Changing a minibinder against Paramecium Arl_C07

The target is the Arl_C07 protein from Paramecium, possibly a single domain of it.

Target sequence: MGNPFSKFFSRQKSQILINGLDAAGKSTILNQLKLGTVETLQIGIGYQQKKLETKFFNIFSWTIQGPNGIRLIWKHLYETSQALILVVDLTDKERMEEIQKWLEYCLIDNKRNNLPLLIYANKIDLAQFNYDDLVSELKFEKFSNNWHIQPCCAITREGLEDGITWILQQIK

Starting binder sequence: MSKEEYRRYVAEKNVSKKTEEQKESIKELAKSLIPFLEDVVEETGDEDAIELLEFFRALLEVISE

Backbone model:
Amino acid sequence: MGNPFSKFFSRQKSQILINGLDAAGKSTILNQLKLGTVETLQIGIGYQQKKLETKFFNIFSWTIQGPNGIRLIWKHLYETSQALILVVDLTDKERMEEIQKWLEYCLIDNKRNNLPLLIYANKIDLAQFNYDDLVSELKFEKFSNNWHIQPCCAITREGLEDGITWILQQIK
Amino acid sequence: MSKEEYRRYVAEKNVSKKTEEQKESIKELAKSLIPFLEDVVEETGDEDAIELLEFFRALLEVISE
């Protein structure tokens, strides 16, 4: 496959939404991609946006206090995003159910089953990666998205570029 | 202090600590969210959408001054 960035030179920047806990490595991934400038913006009613701004695309992350902000902001972000990234901590099995419920809310309840979905299965330095276990735990059979699971270690950057290359190839 | 005065006070506090790049980012966000929230309010009357709409309108107004 050719250079995945070349198709963006003459068009508006693609918007990629990233979700996951900071403890799962979301902020570390944004910083370690080294593709652009990472900016954090606090907006005074309990909203924080973290943005990796690059020449060709933006990756957005949101932290939102309270359920009402989550409902409305996420709906808007799904409608304006061209792809989704979810960061999963391979060492934190207890959070998998919460992550799975978020996937159902995002993809099924909000009808975003048409977006490419990248899963960064993070912390392969600390935990064994098992593809079939992750597929089963997150119940990927329920989703019709074009999805890709990328094992990675955010601290060392292993796997990060492969994941980004895949997701940019999915964005038209 | 009225609701409107309080919203403006909060918006001014938010904007006063921001760089020009951050203000531009807030402006872009508000311009994206406001039409969406207006549609939600018109269709449902959702009280949370009303509060968010008025907040982002206040932010945009302060930044545009």

All structures and outcomes here are computed predictions, and none has been measured.

Round 1 changes K to Y at binder position 18, a loop residue that rests on target L41 and hydrogen bonds to the backbone of target Q42. Where does the variant land relative to the reference, the best design so far? It is predicted to be on par, so the starting design stays. Y18 makes the same contacts, which suggests that lysine's charge is dispensable here.

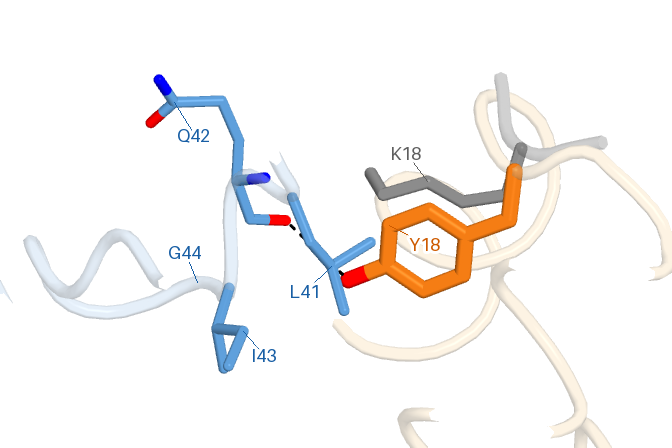
K to Y at position 18 near target L41 and Q42, with the old side chain gray, the new one orange and target residues blue. Only one of the repeated predictions is pictured each time, with dashes for its possible hydrogen bonds; the text goes by what most predictions agree on, which may be fewer bonds.

Round 2 changes L to I at position 29, in the binder's second helix, where leucine lies against target W62. What is the net effect on binding? The prediction is a gain, and this becomes the reference. I29 still meets W62, while binder S32 gains a backbone hydrogen bond to target H76. Isoleucine is just as hydrophobic but branches earlier, which may seat the helix better.

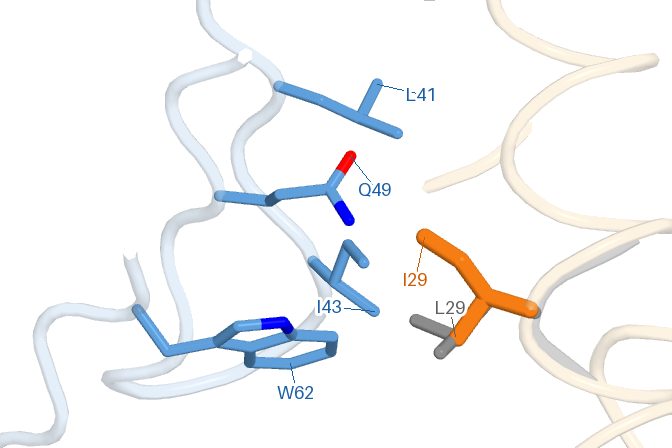
I replacing L at position 29, with target L41, I43 and W62.

Round 3 changes A to M at position 49 in the third helix, where alanine only grazes target L72. Does this reduce affinity? Yes, predicted affinity falls, and A49 stays. M49 reaches target G69 and L72, but binder L37 and L52 lose L72, and binder F36 trades target K75 for I73. The longer side chain seems to crowd out its neighbors.

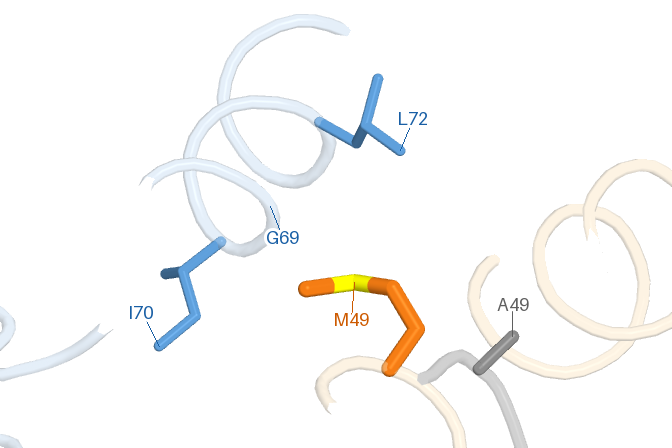
M replacing A at position 49, with target G69, I70 and L72.

Round 4 changes F to Y at position 36 in the second helix, where the ring sits against target L72, K75 and H76. What happens to binding? It probably stays level in the model, and F36 is retained. Y36 keeps L72 and H76 and hydrogen bonds to the L72 backbone. However, it gives up K75, and binder L37 loses L72, so gains and losses may cancel.

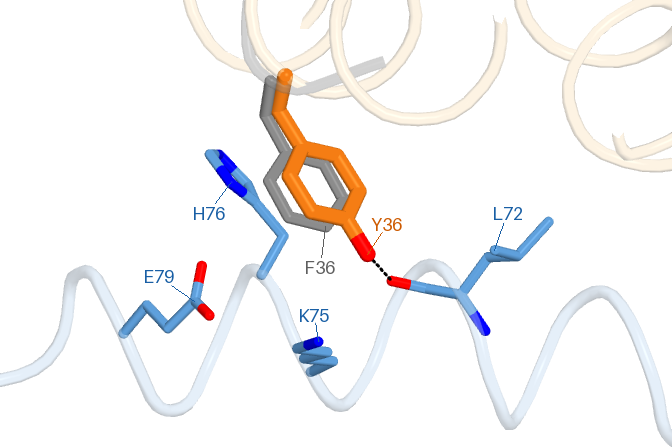
Y replacing F at position 36, with target L72, K75 and H76.

Round 5 changes L to K at position 59, a third-helix residue that just brushes target I43. Does this undermine what the reference does well? Yes, predicted binding suffers, and the change is dropped. The variant cannot be placed reliably on the target, so its contacts offer no explanation. A charge may be unwelcome beside I43, or the leucine may support the binder's own fold.

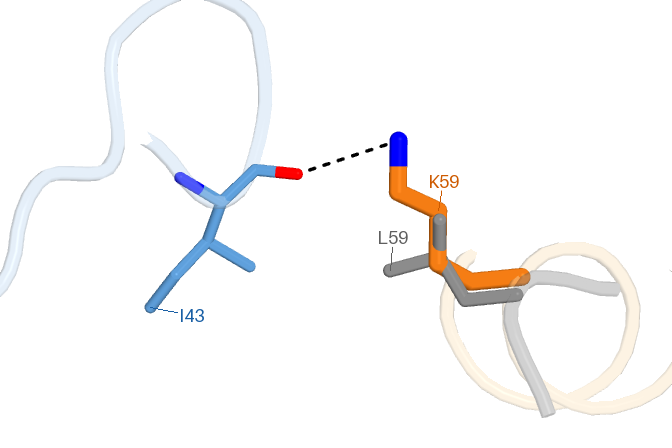
K replacing L at position 59, with target I43.

Round 6 changes I to Q at position 29, the binder's contact with target W62. Is this likely to harm binding? Yes, it is predicted to be harmful, so I29 remains. The model finds no dependable arrangement for the complex. A polar amide is plausibly a poor substitute for hydrocarbon against the tryptophan ring.

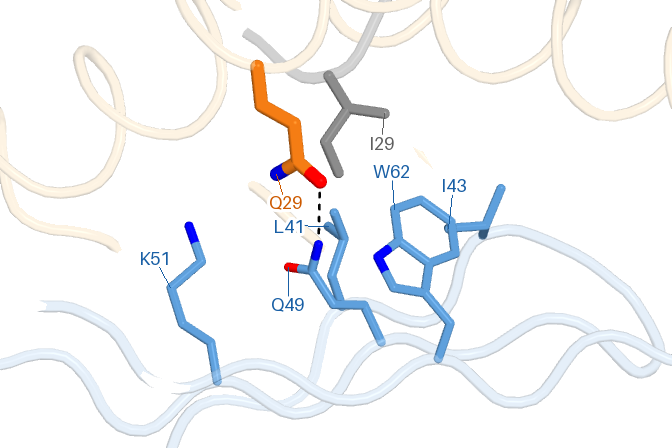
Q replacing I at position 29, with target Q49, K51 and W62.

Round 7 changes S to F at position 25 and F to K at position 55. S25, in the second helix, skims target L41 and K51, while F55, in the third, lies on target I43 and G44. Where does this variant land? It is predicted to fall below the reference and is set aside. Its placement on the target is uncertain. Swapping a hydrophobic ring for a charge at 55 could be costly, but so could the added bulk at 25.

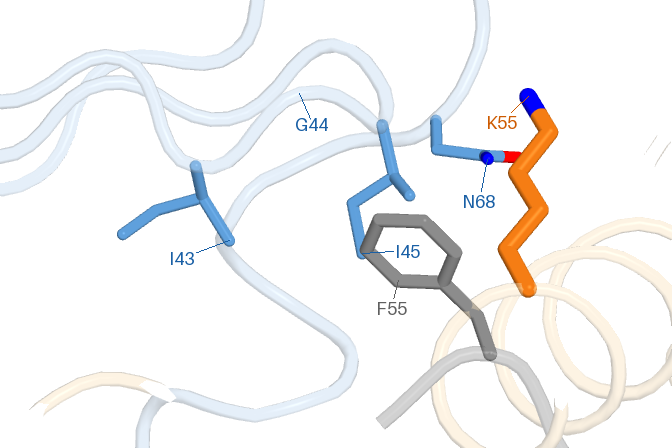
K replacing F at position 55, with target I43 and G44.

Round 8 changes A to G at position 49, which has only a glancing contact with target L72. What is the net effect on binding? None is predicted, and the reference keeps alanine. G49 is similarly marginal to the interface. Taken with the methionine result, this suggests the position mainly needs to leave room.

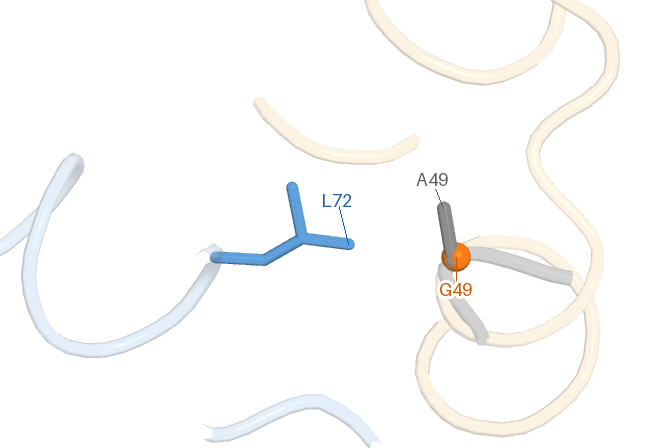
G replacing A at position 49, with target L72.

Round 9 changes I to T at position 29 and F to A at position 56. I29 contacts target W62, and F56, in the third helix, contacts target I43. Does the pair reduce affinity? Yes, predicted affinity drops, and neither change is kept. The binder shifts: T29 meets target L41 and W62 and hydrogen bonds to K51, while A56 hardly reaches I43. Binder K18 leaves target L41 and Q42 for a salt bridge with E39. The new polar contacts apparently fail to repay the lost hydrophobic bulk, though either change could be responsible.

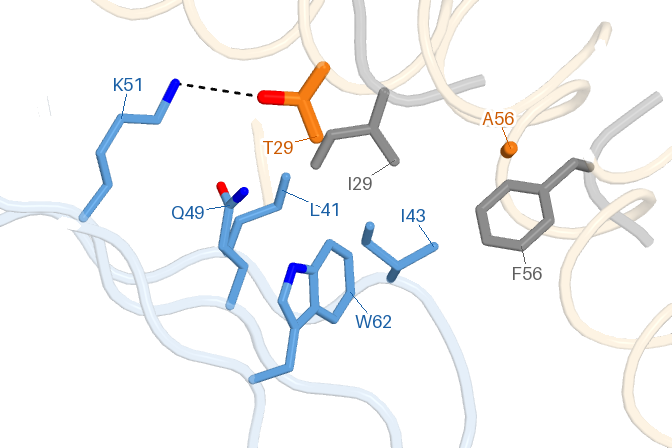
T at position 29 and A at position 56, with target L41, I43, K51 and W62.

Round 10 changes S to D at position 32 and F to Y at position 36, both in the second helix. S32 hydrogen bonds to target H76, and F36 rests on target L72, K75 and H76. What happens to binding? It is expected to stay about level, and the reference stands. D32 lies against H76 and still hydrogen bonds to it, though the backbone bond goes. Y36 touches H76 and bonds to the L72 backbone, while binder L37 loses L72. Since tyrosine alone was also neutral, aspartate seems an acceptable partner for the histidine.

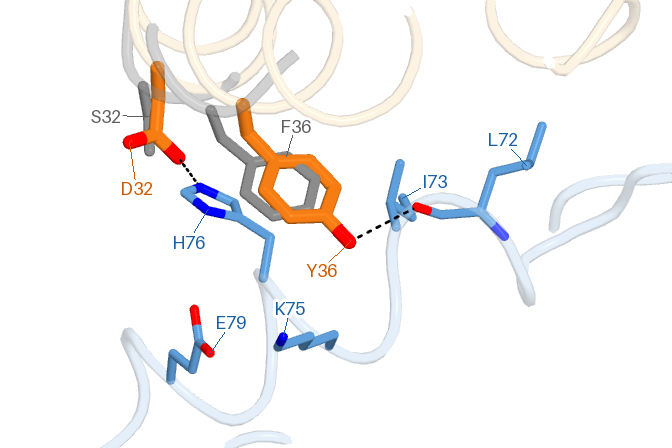
D at position 32 and Y at position 36, with target L72, K75 and H76.

Round 11 changes L to F at position 33 in the second helix, where leucine contacts target H76. Does this undermine what the reference does well? No, it builds on it with a large predicted gain and becomes the new reference. F33 keeps H76 and also reaches target W62, I73 and L77, while binder N14 gains contact with target G44. The broad ring probably fills a hydrophobic hollow between the target's strand and helix that leucine left partly empty.

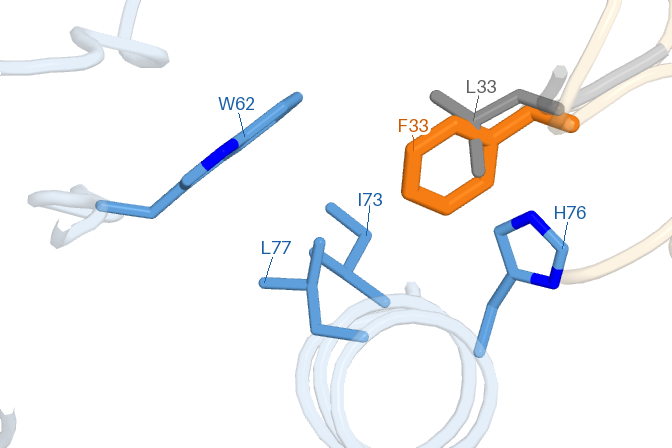
F replacing L at position 33, with target W62, I73, H76 and L77.

Round 12 changes K to Q at position 18, the loop residue leaning on target L41. Is this likely to harm binding? No, it is predicted to be neutral, and K18 stays. Q18 only brushes target L41 and Q42, and binder E21 comes near the similarly negative target E39. With tyrosine also tolerated, this position appears undemanding.

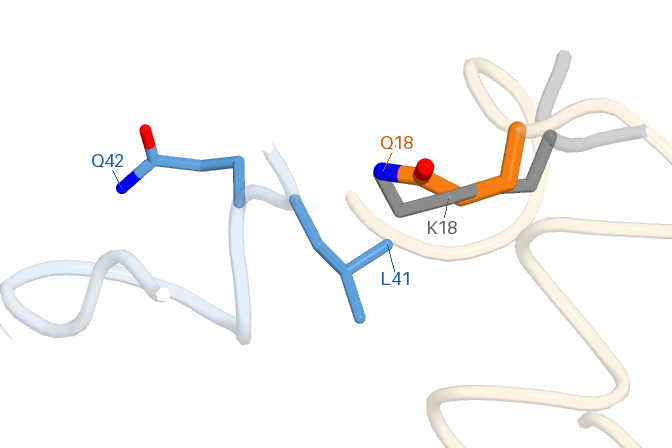
Q replacing K at position 18, with target L41 and Q42.

Round 13 changes V to I at position 10 and F to R at position 56. V10, in the first helix, contacts target I45, and F56 now only grazes target I43. Where does the variant land? It is predicted to fall far below the reference and is discarded. No trustworthy model of the complex emerges. Arginine in place of a hydrophobic ring is the more drastic swap and might disturb the binder's core, but the two changes are not tested apart.

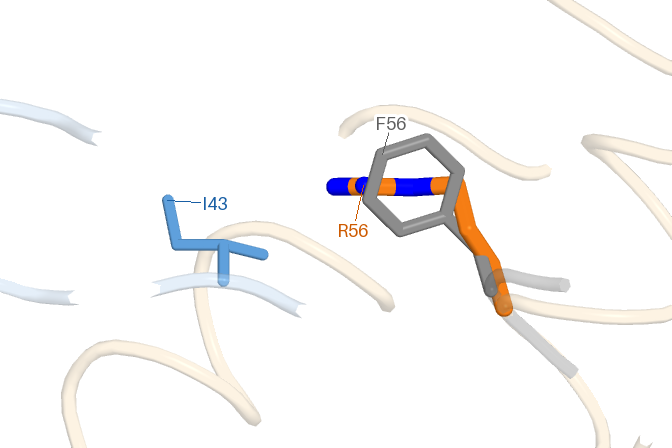
R replacing F at position 56 near target I43, with the variant laid onto the earlier design's pose.

Round 14 changes S to T at position 32 and F to D at position 36. S32 hydrogen bonds to target H76, and F36 covers target L72, K75 and H76. What is the net effect on binding? A large loss is predicted, so both changes are dropped. T32 touches H76 without bonding to it, and D36 bonds to H76 but abandons L72 and K75. Binder V40 also loses L72 and binder L52 loses target G69, although binder D48 gains a hydrogen bond to target N68. Uncovering L72 and losing the serine's bonds may both contribute.

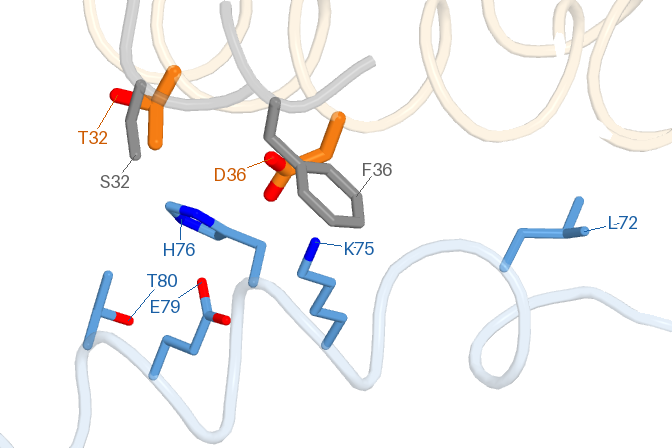
T at position 32 and D at position 36, with target L72, K75 and H76.

Round 15 changes S to Q at position 25, which makes only faint contact with target L41. Does this reduce affinity? No, predicted affinity is about the same, and serine is retained. Q25 extends toward target E39, L41 and K51 without firmly engaging them, as would fit a position on the rim of the interface.

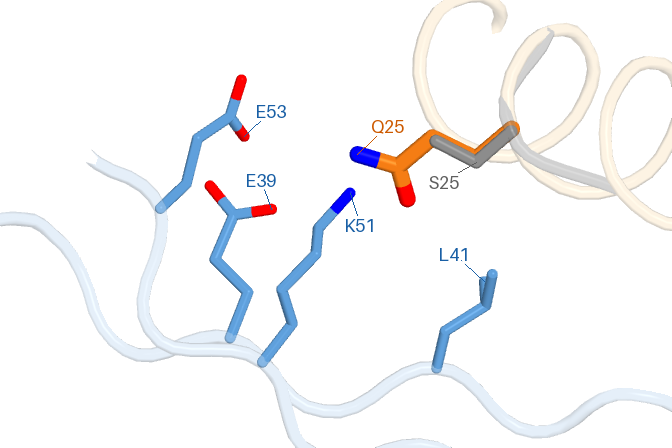
Q replacing S at position 25, with target E39, L41 and K51.

Round 16 changes F to E at position 36, taking away the ring that meets target L72, K75 and H76. What happens to binding? It probably deteriorates, according to the model, and F36 stays. E36 contacts target I73, K75 and H76 and hydrogen bonds to the backbone of W74, K75 and H76, but leaves L72. Other contacts rearrange, and binder S32 loses its backbone bond to H76. The new hydrogen bonds seemingly cannot replace an aromatic ring over L72.

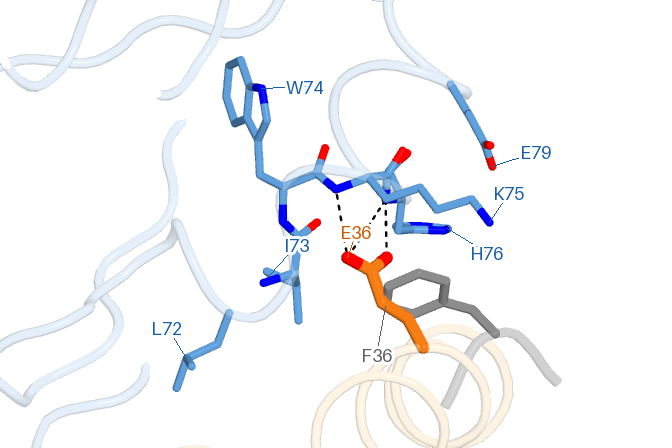
E replacing F at position 36, with target L72, W74, K75 and H76.

Round 17 changes D to F at position 46, in the loop before the third helix, where aspartate lightly brushes target L72. Does this undermine what the reference does well? Yes, predicted binding falls sharply, and D46 remains. F46 finds no lasting partner on the target. Binder F56 gains target I43, but binder N14, K18 and L52 lose target G44, L41 and G69, respectively. The local contacts do not explain so large a loss. Aspartate often caps the start of a helix and may help shape the binder here.

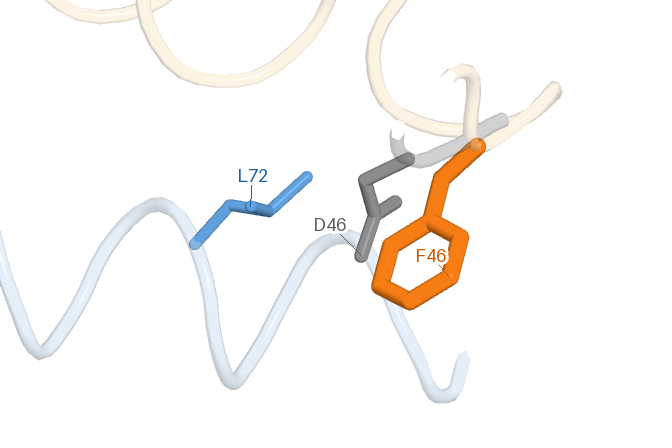
F replacing D at position 46, with target L72.

Round 18 changes I to L at position 26 and F to Y at position 36, both in the second helix. I26 rests on target L41, and F36 on target L72, K75 and H76. Is the pair likely to harm binding? No, it is predicted to help, and it becomes the reference. L26 spans target L41 and I43, while Y36 contacts L72 and H76 and hydrogen bonds to the L72 backbone. Binder N14 trades its contact with target G44 for a bond to the I43 backbone. Tyrosine was neutral earlier, hinting that leucine's extra reach matters, but that test predates F33, so neither change can take sole credit.

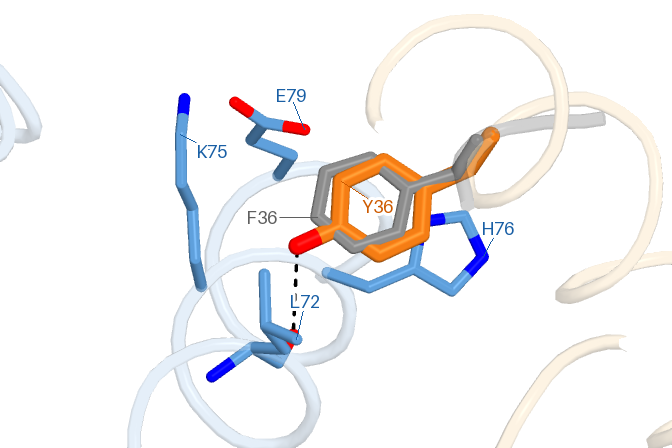
Y replacing F at position 36, with target L72, K75, H76 and E79.

Which design is best overall? It is the round 18 variant, carrying L26, I29, F33 and Y36. It is predicted to bind far better than the starting design, and its interface is modelled with confidence.

Final binder sequence: MSKEEYRRYVAEKNVSKKTEEQKESLKEIAKSFIPYLEDVVEETGDEDAIELLEFFRALLEVISE

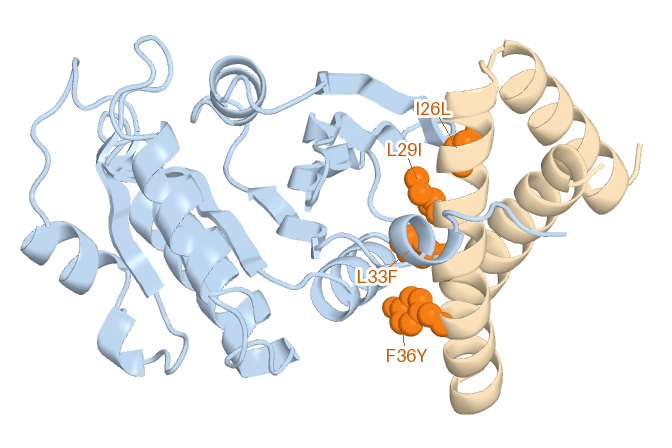
The whole final complex, with the target pale blue, the binder pale orange and the side chains that differ from the start as orange spheres.

What does this target want from a binder? The predictions favor a well-fitted hydrophobic face along the second helix. Phenylalanine at binder position 33, among target W62, I73, H76 and L77, gives the largest gain from a single change. Isoleucine suits position 29 against target W62, leucine at 26 reaches target L41 and I43, and position 36 favors phenylalanine or tyrosine beside target L72 and H76. Binder V40, L52 and F55 extend this face over target L72, Y47 and I43. Around it, position 32 seems to suit a small hydrogen-bonding partner for target H76, binder N14 and K18 bond to the target's strand backbone, and positions 18 and 25 tolerate some variation.

The predictions disfavor polar residues at binder position 29, acids at 36, bulk at 49, lysine at 59 and phenylalanine in place of D46. They also argue for keeping F55 and F56, though that evidence comes only from paired changes. Extra hydrogen bonds do not appear worth the loss of hydrophobic packing on this surface.